Engineer: The target is a thiamine-binding protein from Chloroflexota, and the chain used here may be only one domain of it. The binder is a nanobody, numbered straight along its chain. These are the two starting sequences.

Target: MDPNRTVNIGIQVLPLTEEALPIIERAIATLQANAQLNSDLTVEVGPLETTIEGPFEAAFDAAKAAHLACIEAGADHVVTFIKIADGAGGSMTIEEKTARYRE
Starting nanobody: QVQLQESGGGLVQAGSSLRLACAATGSTSNIEVMGWYRQAPGKQRGMVAIIKKNGNTNYADSVKGRFTISRDNAKNTVYLQMNSLKPEDTATYYCHALDVIEYGNYYYADAYWGQGTQVTVSS

Predicted structure:
């Protein structure tokens, strides 16, 4: 299994608290920082969710960081939706560059 | 806390240039990313250009070749030189900063925004 295989992760955080918007902003800022500081990641903030594209471990770590950022920002409870589009062929079929959604 | 103050907006003719500036004050030592976003009426706020502390930049396709972002790390100030302005560049331009904390394999960040400065490009 190629640990560097590219995946697409959709993430939406749902802080269940009175002032959710600042907490959502921190989750988005956290995702943006991971993409800006790791050139293997691309993050696109959408109207309903944020998309992370990149190597599985790094992309999933970024999604995990966004969830944890909500907890650290003081959310009483957080429900986080994560969708993973993954084509685990196990070996090195990297030429299927995705003309997929990114950026 | 970080405060961002924009300046340099205005009304200009198509083909003209403007230079925006944004100064960050407060607890600025960990500001890793600064940049500019814009929002036209009826549209979502979108990235225009960003610049990291190390000087690396990223631009929206619609402004590549016309806009140049630069940063003075000593003054915590980011600049946007906007050349060959078009009516479609009309928007409120917002200064943006990410205060980044590295923790293990993760980055956590807070986002800060300026109040916005209006840029209007008449044909």
């Amino acid at each position: 299994m190629d640990p560097n295989r590219t995946v697409n992760i959709g993430i939406q955080v749902l802080p269940l608290t009175e002032e959710a918007l600042p907490i959502i902003e921190r989750a988005i800022a956290t995702l943006q920082a991971n993409a800006q500081l790791n050139s293997d990641l691309t993050v696109e903030v959408g109207p309903l969710e944020t998309t992370i594209e990149g190597p599985f471990e790094a992309a999933f770590d970024a999604a995990k960081a966004a969830h944890l950022a909500c907890i650290e920002a003081g959310a009483d409870h957080v429900v986080t939706f994560i969708k993973i589009a993954d084509g685990a062929g196990g070996s090195m079929t990297i030429e299927e560059k995705t003309a997929r959604y990114r950026e | 806390q970080v405060q961002l103050q924009e300046s340099g907006g205005g009304l200009v003719q198509a083909g003209s240039s403007l230079r925006l500036a944004c100064a960050a004050t407060g607890s600025t030592s960990n500001i890793e990313v600064m940049g500019w976003y814009r929002q036209a009426p009826g549209k979502q706020r979108g990235m225009v250009a960003i610049i990291k502390k190390n000087g690396n930049t990223n631009y929206a396709d619609s402004v590549k070749g016309r806009f140049t972002i630069s940063r003075d790390n000593a003054k915590n100030t980011v600049y946007l030189q906007m050349n060959s302005l078009k009516p479609e560049d009309t928007a409120t331009y917002y200064c943006h900063a990410l205060d980044v904390i590295e923790y293990g394999n993760y980055y956590y960040a807070d986002a800060y925004w300026g109040q916005g400065t209006q840029v209007t490009v008449s044909s």

What does the site look like?

Analyst: It is a helical surface. One stretch, from target Arg26 to Leu37, offers Ala29, Ala33 and Leu37 as a greasy strip, with Gln32, Asn34 and Gln36 around it. A second, from Asp61 to Glu72, offers Ala65, Leu68 and Ala69, with charged Asp61, Lys64 and Glu72 nearby. The nanobody covers both mainly with CDR3. Structures and binding changes alike are a computational model's predictions; nobody has observed them.

Engineer: The first mutant is Y107L/A109M, both in CDR3. What do the old residues do?

Analyst: In the parent, Tyr107 packs against target Asn34 and Leu37, and its backbone hydrogen-bonds to Asn34. Ala109 rests on Ala29, with a backbone hydrogen bond to Thr30. The mutant is less likely to bind, by the model, so the parent stays. The model settles on no reliable placement for either new side chain. Methionine is much bulkier than alanine, so crowding beside the helix is a plausible cause, but the two mutations aren't separated.

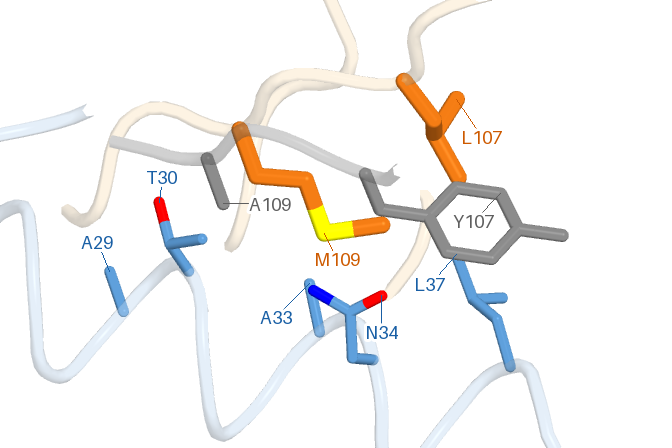
Close-up of Y107L/A109M laid onto the parent's pose, with the old side chains gray, the new ones orange, and target residues Ala29, Thr30, Ala33, Asn34 and Leu37 blue. Throughout, dashed lines are the polar contacts of just the one model drawn; the text follows the consensus of the predictions, so the two can differ.

Engineer: Next, Y106S/D110K, again in CDR3 and on the same parent. What is at stake?

Analyst: Tyr106 lies across target Asp61, Lys64 and Ala65, while Asp110 forms a salt bridge with Arg26. By the model, this mutant is about as likely to bind as the parent, which is kept. Ser106 reaches only Asp61, and Lys110 puts a positive charge near the positive Arg26. Both changes look costly on paper. Tyr103 of the binder newly packs on Leu68, which may compensate in part, but the contacts don't fully explain the even result.

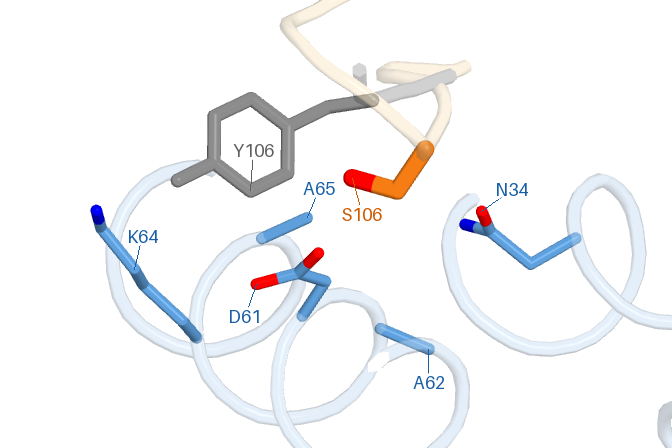
Close-up of Y106S, with target residues Asn34, Asp61, Ala62, Lys64 and Ala65.

Engineer: Now A109G alone. It removes just a methyl group, so what could change?

Analyst: Ala109 touches target Ala29 and hydrogen-bonds through its backbone to Thr30. The G109 mutant is more likely to bind, by the model, and becomes the parent. The backbone at 109 now hydrogen-bonds to both Arg26 and Thr30, and Tyr106 gains Leu68. Ile50 loses its packing on Gln36, and Tyr107 loses its packing on Asn34. Glycine's small size may let the loop sit closer to the helix.

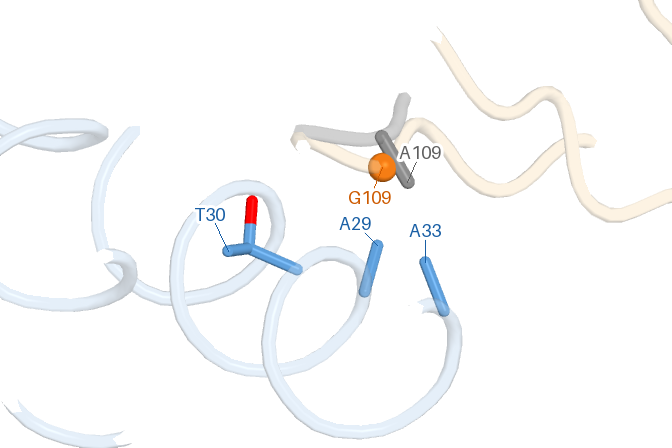
Close-up of A109G, with target residues Ala29, Thr30 and Ala33.

Engineer: From that parent, K52Y/G109T changes CDR2 and CDR3 together. What does each position hold?

Analyst: The side chain of Lys52 hydrogen-bonds to the backbone of target Gln36 and packs on that residue. Gly109 supplies the two backbone hydrogen bonds just described. The mutant is far less likely to bind, by the model, and is dropped. Neither new residue gets a dependable placement. Threonine adds bulk at a close-packed spot and tyrosine has no positive charge, so either could hurt; this test can't say which does.

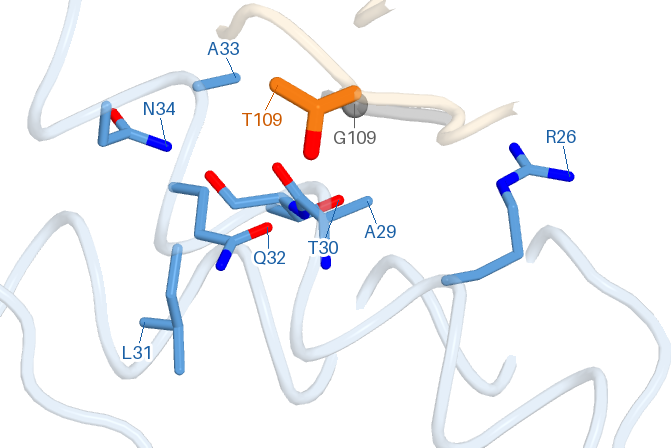
Close-up of G109T laid onto the parent's pose, with target residues Arg26, Ala29, Thr30, Leu31, Gln32, Ala33 and Asn34.

Engineer: Then Y108I/G109A, which returns 109 to its original alanine. What does Tyr108 touch?

Analyst: It packs on target Leu68 and Ala69, a greasy part of the second helical stretch. By the model, the mutant is more likely to bind than the G109 parent, and both mutations are carried forward. Ile108 covers Ala65, Leu68 and Ala69. Ala109 keeps its backbone hydrogen bond to Thr30 but not the one to Arg26. Elsewhere, contacts are both won and lost: Tyr103 gains a hydrogen bond to Glu72, for example, while Leu98 loses Ala29. A compact, fully nonpolar side chain suits the surface under 108, though the gain belongs to the pair.

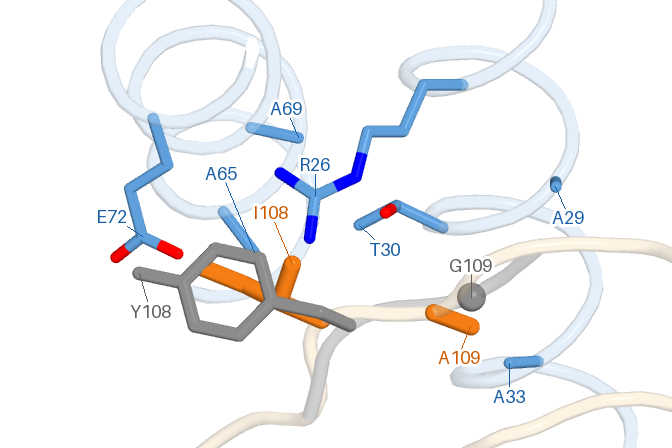
Close-up of Y108I/G109A, with target residues Arg26, Ala29, Thr30, Ala33, Ala65, Ala69 and Glu72.

Engineer: With Ile108 and Ala109 in the parent, the next mutant is L98F/E102R. Where do those sit?

Analyst: Both are in CDR3. Leu98 packs on target Ala33, and Glu102 has no steady contact with the target. The mutant is again more likely to bind, by the model, and becomes the parent. Phe98 spreads over Ala29, Gln32, Ala33 and Gln36, whereas Arg102 still touches nothing steadily. The broad aromatic ring is the likelier source of the gain, but only a separate test of 98 could show it.

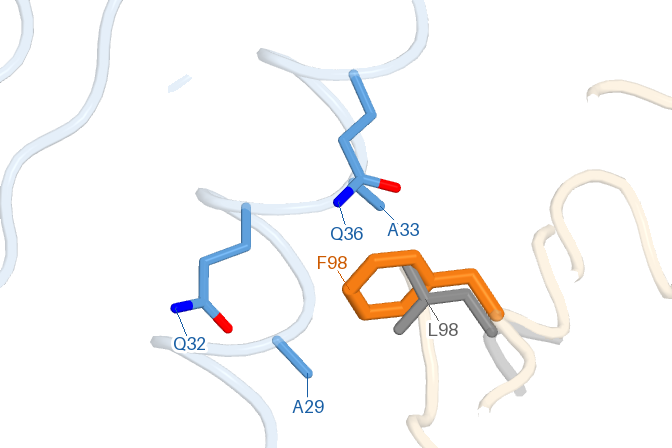
Close-up of L98F, with target residues Ala29, Gln32, Ala33 and Gln36.

Engineer: F98L/Y103R takes 98 back to leucine and puts a positive charge at 103. What does Tyr103 do beforehand?

Analyst: It packs on target Glu72 and hydrogen-bonds to it, while Phe98 holds its four-residue patch. This mutant is less likely to bind, by the model, so the parent keeps Phe98 and Tyr103. Arg103 does form a salt bridge with Glu72, as opposite charges would suggest. Leu98, however, reaches only Ala29 and Ala33. The new salt bridge evidently doesn't make up for whatever the pair loses.

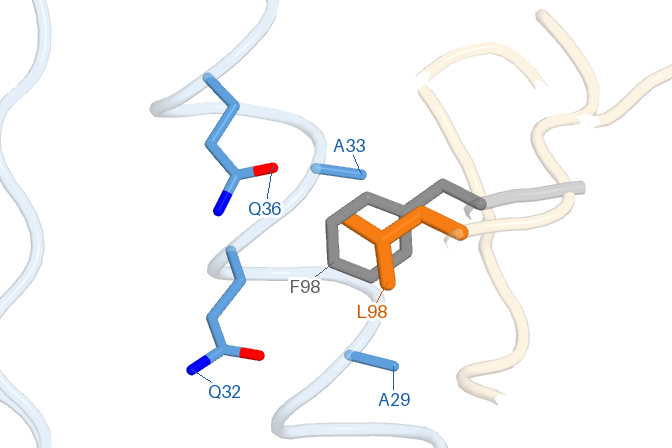
Close-up of F98L, with target residues Ala29, Gln32, Ala33 and Gln36.

Engineer: N54D is a single mutation in CDR2. Does Asn54 meet the target?

Analyst: Not steadily. The mutant is about as likely to bind as the parent, by the model, and isn't adopted. Asp54 has no steady contact either. The side chains are similar in size, and the added negative charge seems to have no close partner on the target.

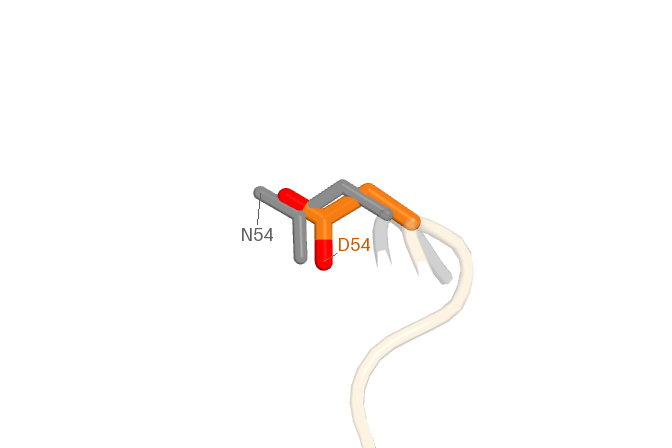
Close-up of N54D, where no target residue is close enough to be drawn.

Engineer: And T57A, also in CDR2?

Analyst: Thr57 likewise makes no steady contact with the target. Losing its hydroxyl and a little bulk leaves binding about as likely, by the model, and the parent is retained. Ala57 touches nothing steadily, so this position appears to lie outside the working interface.

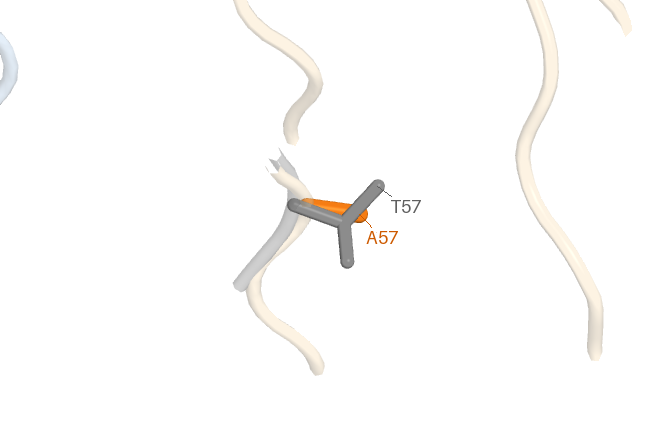
Close-up of T57A, where no target residue is close enough to be drawn.

Engineer: Here is F98L by itself, with Arg102 and Tyr103 left alone. What does that isolate?

Analyst: It isolates the ring of Phe98, which packs on target Ala29, Gln32, Ala33 and Gln36. Without it the mutant is far less likely to bind, by the model, and the parent stands. Leu98 keeps the two alanines but loses both glutamines. Since Arg102 is still present, the parent's prediction clearly depends on Phe98. Leucine is greasy too, but smaller and not flat, so it probably covers less of the helix.

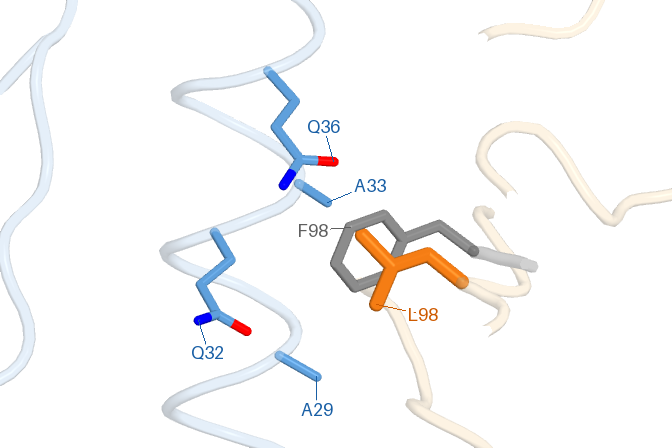
Close-up of the single mutation F98L, with target residues Ala29, Gln32, Ala33 and Gln36.

Engineer: F98M/R102E tries a long, flexible side chain at 98 and restores glutamate at 102. What happens?

Analyst: Phe98 starts with the same four contacts, and Arg102 with none that is steady. The mutant is far less likely to bind, by the model, and isn't kept. Met98 holds Gln32, Ala33 and Gln36 but loses Ala29, and Val33 in CDR1 loses Leu37. Methionine has length without an aromatic face, which may be the shortfall. Glu102 makes no steady contact, though its share can't be excluded.

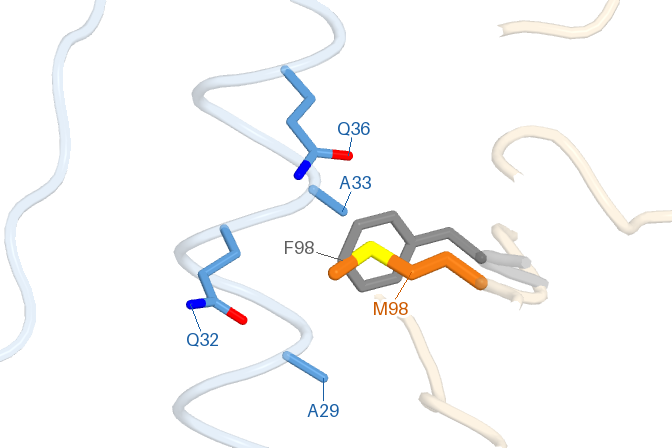
Close-up of F98M, with target residues Ala29, Gln32, Ala33 and Gln36.

Engineer: A111P puts a proline near the end of CDR3. Does Ala111 matter to the target?

Analyst: It only grazes target Ala29. Even so, the mutant is far less likely to bind, by the model, and the parent remains. Pro111 itself packs on Ala29, and the backbone at 109 gains a hydrogen bond to Arg26. But Phe98 loses Ala29 and Gln32, and Val33 loses Leu37. Proline restricts the backbone, so it may shift the loop and disturb better-placed neighbors.

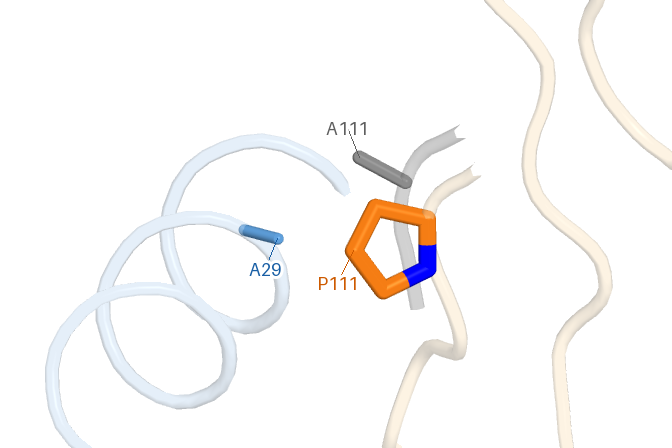
Close-up of A111P, with target residue Ala29.

Engineer: Next is F98L/Y106F. What does the parent have at 106 now?

Analyst: Tyr106 packs on target Asp61, Lys64, Ala65 and Leu68, and Phe98 on its usual four. By the model, the double mutant is far less likely to bind, and neither mutation is kept. Phe106 retains every contact of the tyrosine, while Leu98 is left with Ala33 alone. The loss fits what F98L does by itself, so the missing hydroxyl at 106 needn't be involved.

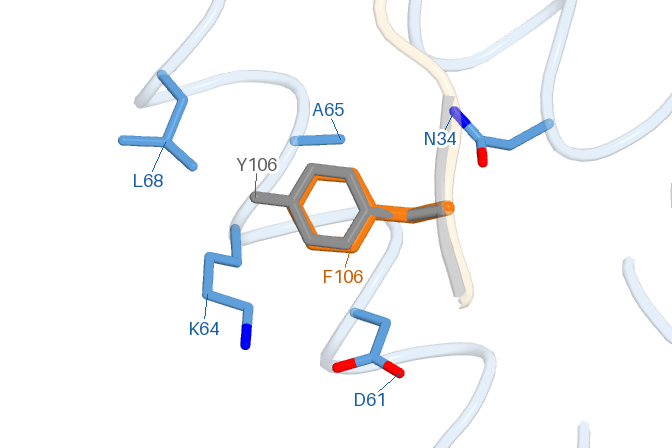
Close-up of Y106F, with target residues Asn34, Asp61, Lys64, Ala65 and Leu68.

Engineer: V100A trims a side chain in the middle of CDR3. What does Val100 cover?

Analyst: It packs on target Leu37. The mutant is more likely to bind, by the model, and Ala100 joins the parent. Yet the contacts shrink: Ala100 only just meets Leu37, and Tyr107 loses its packing on Asn34. The listed contacts don't explain the gain. Perhaps the smaller residue relieves some crowding, but that is a guess.

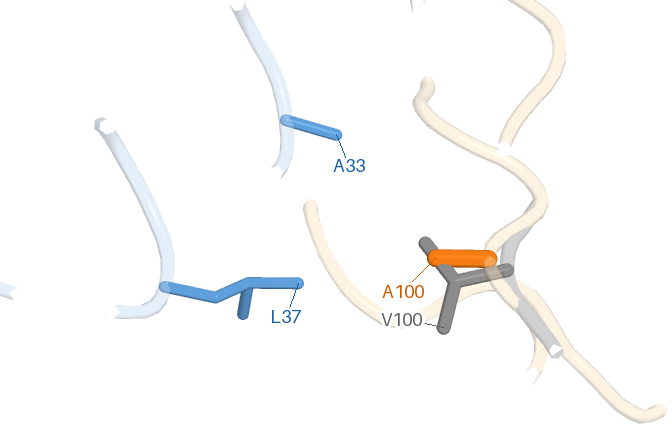
Close-up of V100A, with target residues Ala33 and Leu37.

Engineer: On the Ala100 parent, I50F/Y106F enlarges a CDR2 residue and removes the hydroxyl at 106. What do they touch?

Analyst: Ile50 packs on target Gln36, and Tyr106 on Asp61, Lys64, Ala65 and Leu68. The mutant comes out about as likely to bind, by the model, so the parent is unchanged. Phe50 still packs on Gln36, and Phe106 keeps all four contacts. Tyr106 seems to work mainly through its ring, and the extra size at 50 brings no visible benefit.

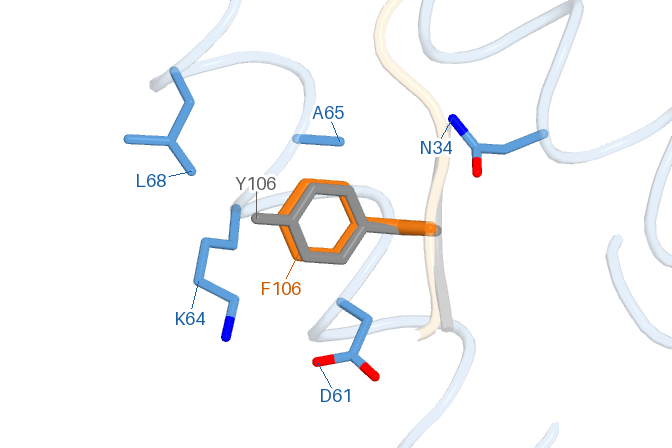
Close-up of Y106F, with target residues Asn34, Asp61, Lys64, Ala65 and Leu68.

Engineer: F98I/I108L swaps nonpolar residues for other nonpolar ones. Is that a gentle change?

Analyst: In polarity, yes, but shape matters too. Phe98 has its four contacts, and Ile108 packs on target Leu68 and Ala69. The mutant is far less likely to bind, by the model, and is set aside. Leu108 keeps both contacts and adds Glu72. Ile98 keeps Ala33 and Gln36 and picks up Leu37, but loses Ala29 and Gln32. The smaller, non-aromatic residue at 98 is the likelier problem, although the pair isn't separated.

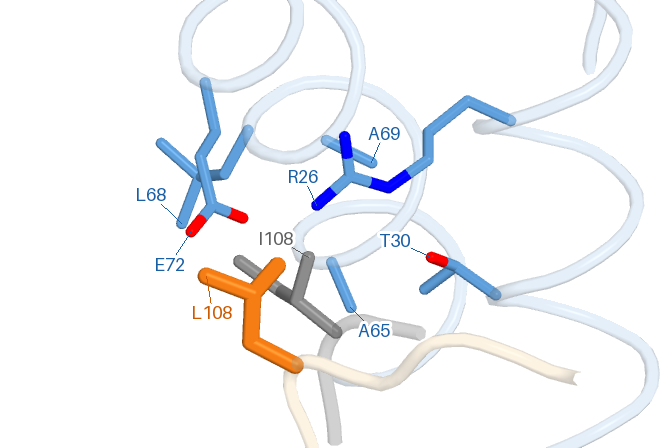
Close-up of I108L, with target residues Arg26, Thr30, Ala65, Leu68, Ala69 and Glu72.

Engineer: V33G/F98Y keeps an aromatic ring at 98 but empties position 33 in CDR1. What does Val33 provide?

Analyst: Val33 packs on target Leu37. The mutant is far less likely to bind, by the model, and the parent holds. Gly33 has no side chain to replace that contact. Tyr98 packs on Ala33, Gln36 and Leu37 but misses Ala29 and Gln32, and framework Tyr37 loses its hydrogen bond to Gln36. The added hydroxyl may fit poorly at 98, yet the missing valine could matter as much.

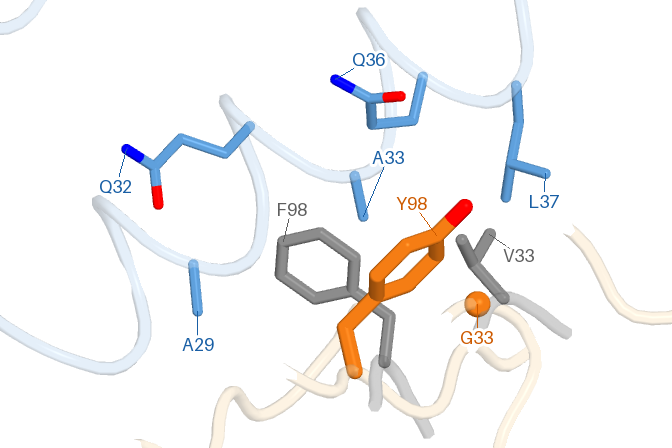
Close-up of V33G/F98Y, with target residues Ala29, Gln32, Ala33, Gln36 and Leu37.

Engineer: Y106G removes the whole side chain at 106. What follows?

Analyst: The parent's Tyr106 spans target Asp61, Lys64, Ala65 and Leu68. Without it, the mutant is less likely to bind, by the model, and the tyrosine stays. Gly106 just brushes Asn34, and Tyr103 takes up packing on Leu68. That seems to be only partial compensation for losing a large ring.

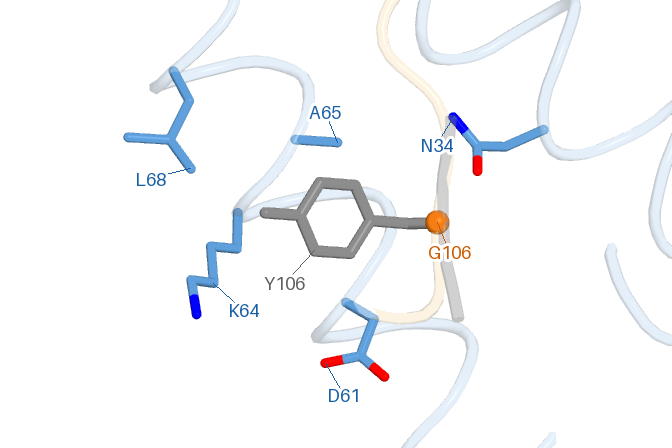
Close-up of Y106G, with target residues Asn34, Asp61, Lys64, Ala65 and Leu68.

Engineer: F98L returns, this time with Ala100 in the background. Does the smaller neighbor change the answer?

Analyst: Phe98 again starts on target Ala29, Gln32, Ala33 and Gln36. The mutant is far less likely to bind, by the model, so the parent keeps its phenylalanine. Leu98 packs only on Ala33. Tyr107 gains Asn34 and Ile108 gains Ala65, but those additions don't offset the loss. The need for the ring holds in both backgrounds.

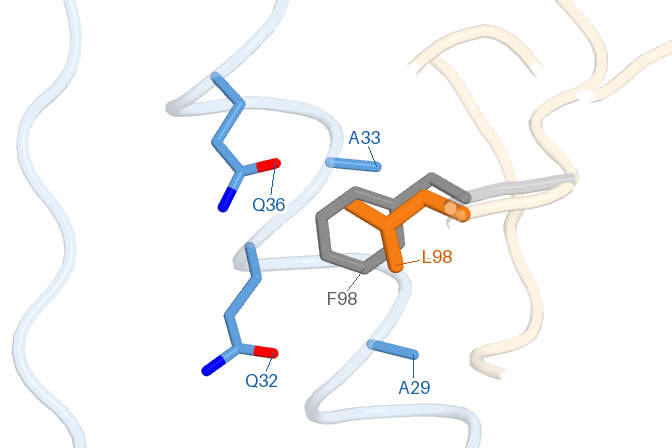
Close-up of F98L in the Ala100 background, with target residues Ala29, Gln32, Ala33 and Gln36.

Engineer: Which design stands at the end?

Analyst: The Ala100 parent does. Relative to the start it carries L98F, V100A, E102R and Y108I, with alanine at 109 as it began. It is far more likely to bind than the starting design, by the model.

Final nanobody: QVQLQESGGGLVQAGSSLRLACAATGSTSNIEVMGWYRQAPGKQRGMVAIIKKNGNTNYADSVKGRFTISRDNAKNTVYLQMNSLKPEDTATYYCHAFDAIRYGNYYIADAYWGQGTQVTVSS

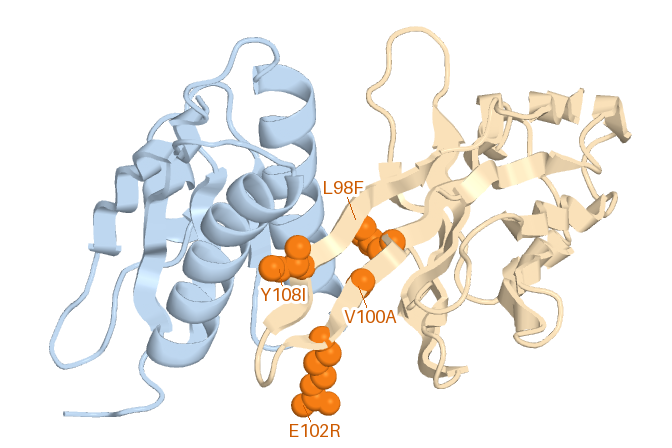
The whole final complex, with the target pale blue, the binder pale orange, and the side chains that differ from the start shown as orange spheres.

Engineer: So what does this target want from a binder?

Analyst: The predictions favor, above all, phenylalanine at 98, lying over target Ala29, Gln32, Ala33 and Gln36. Leucine fails there even as a lone mutation, and methionine, isoleucine and tyrosine fail in pairs. At 108 they favor a compact nonpolar residue against Leu68 and Ala69; isoleucine arrives in a winning pair, and leucine isn't tested alone.

At 106, a large aromatic ring is the safer choice over Asp61, Lys64, Ala65 and Leu68. Glycine costs binding in the later parent, although serine breaks even in an early pair. Position 109 is best kept small: glycine and alanine both appear in improved designs, while the mutants with methionine or threonine there do worse, each alongside a second mutation. Alanine is preferred to valine at 100, for reasons the contacts don't show.

Around this core, Val33 and Lys52 meet Leu37 and Gln36, and are worth keeping until each is tested alone. Asp110 pairs with Arg26, but its value is unsettled, since a lysine there breaks even alongside Y106S. Avoid proline at 111, and expect little from N54D or T57A, which lie away from the contacts.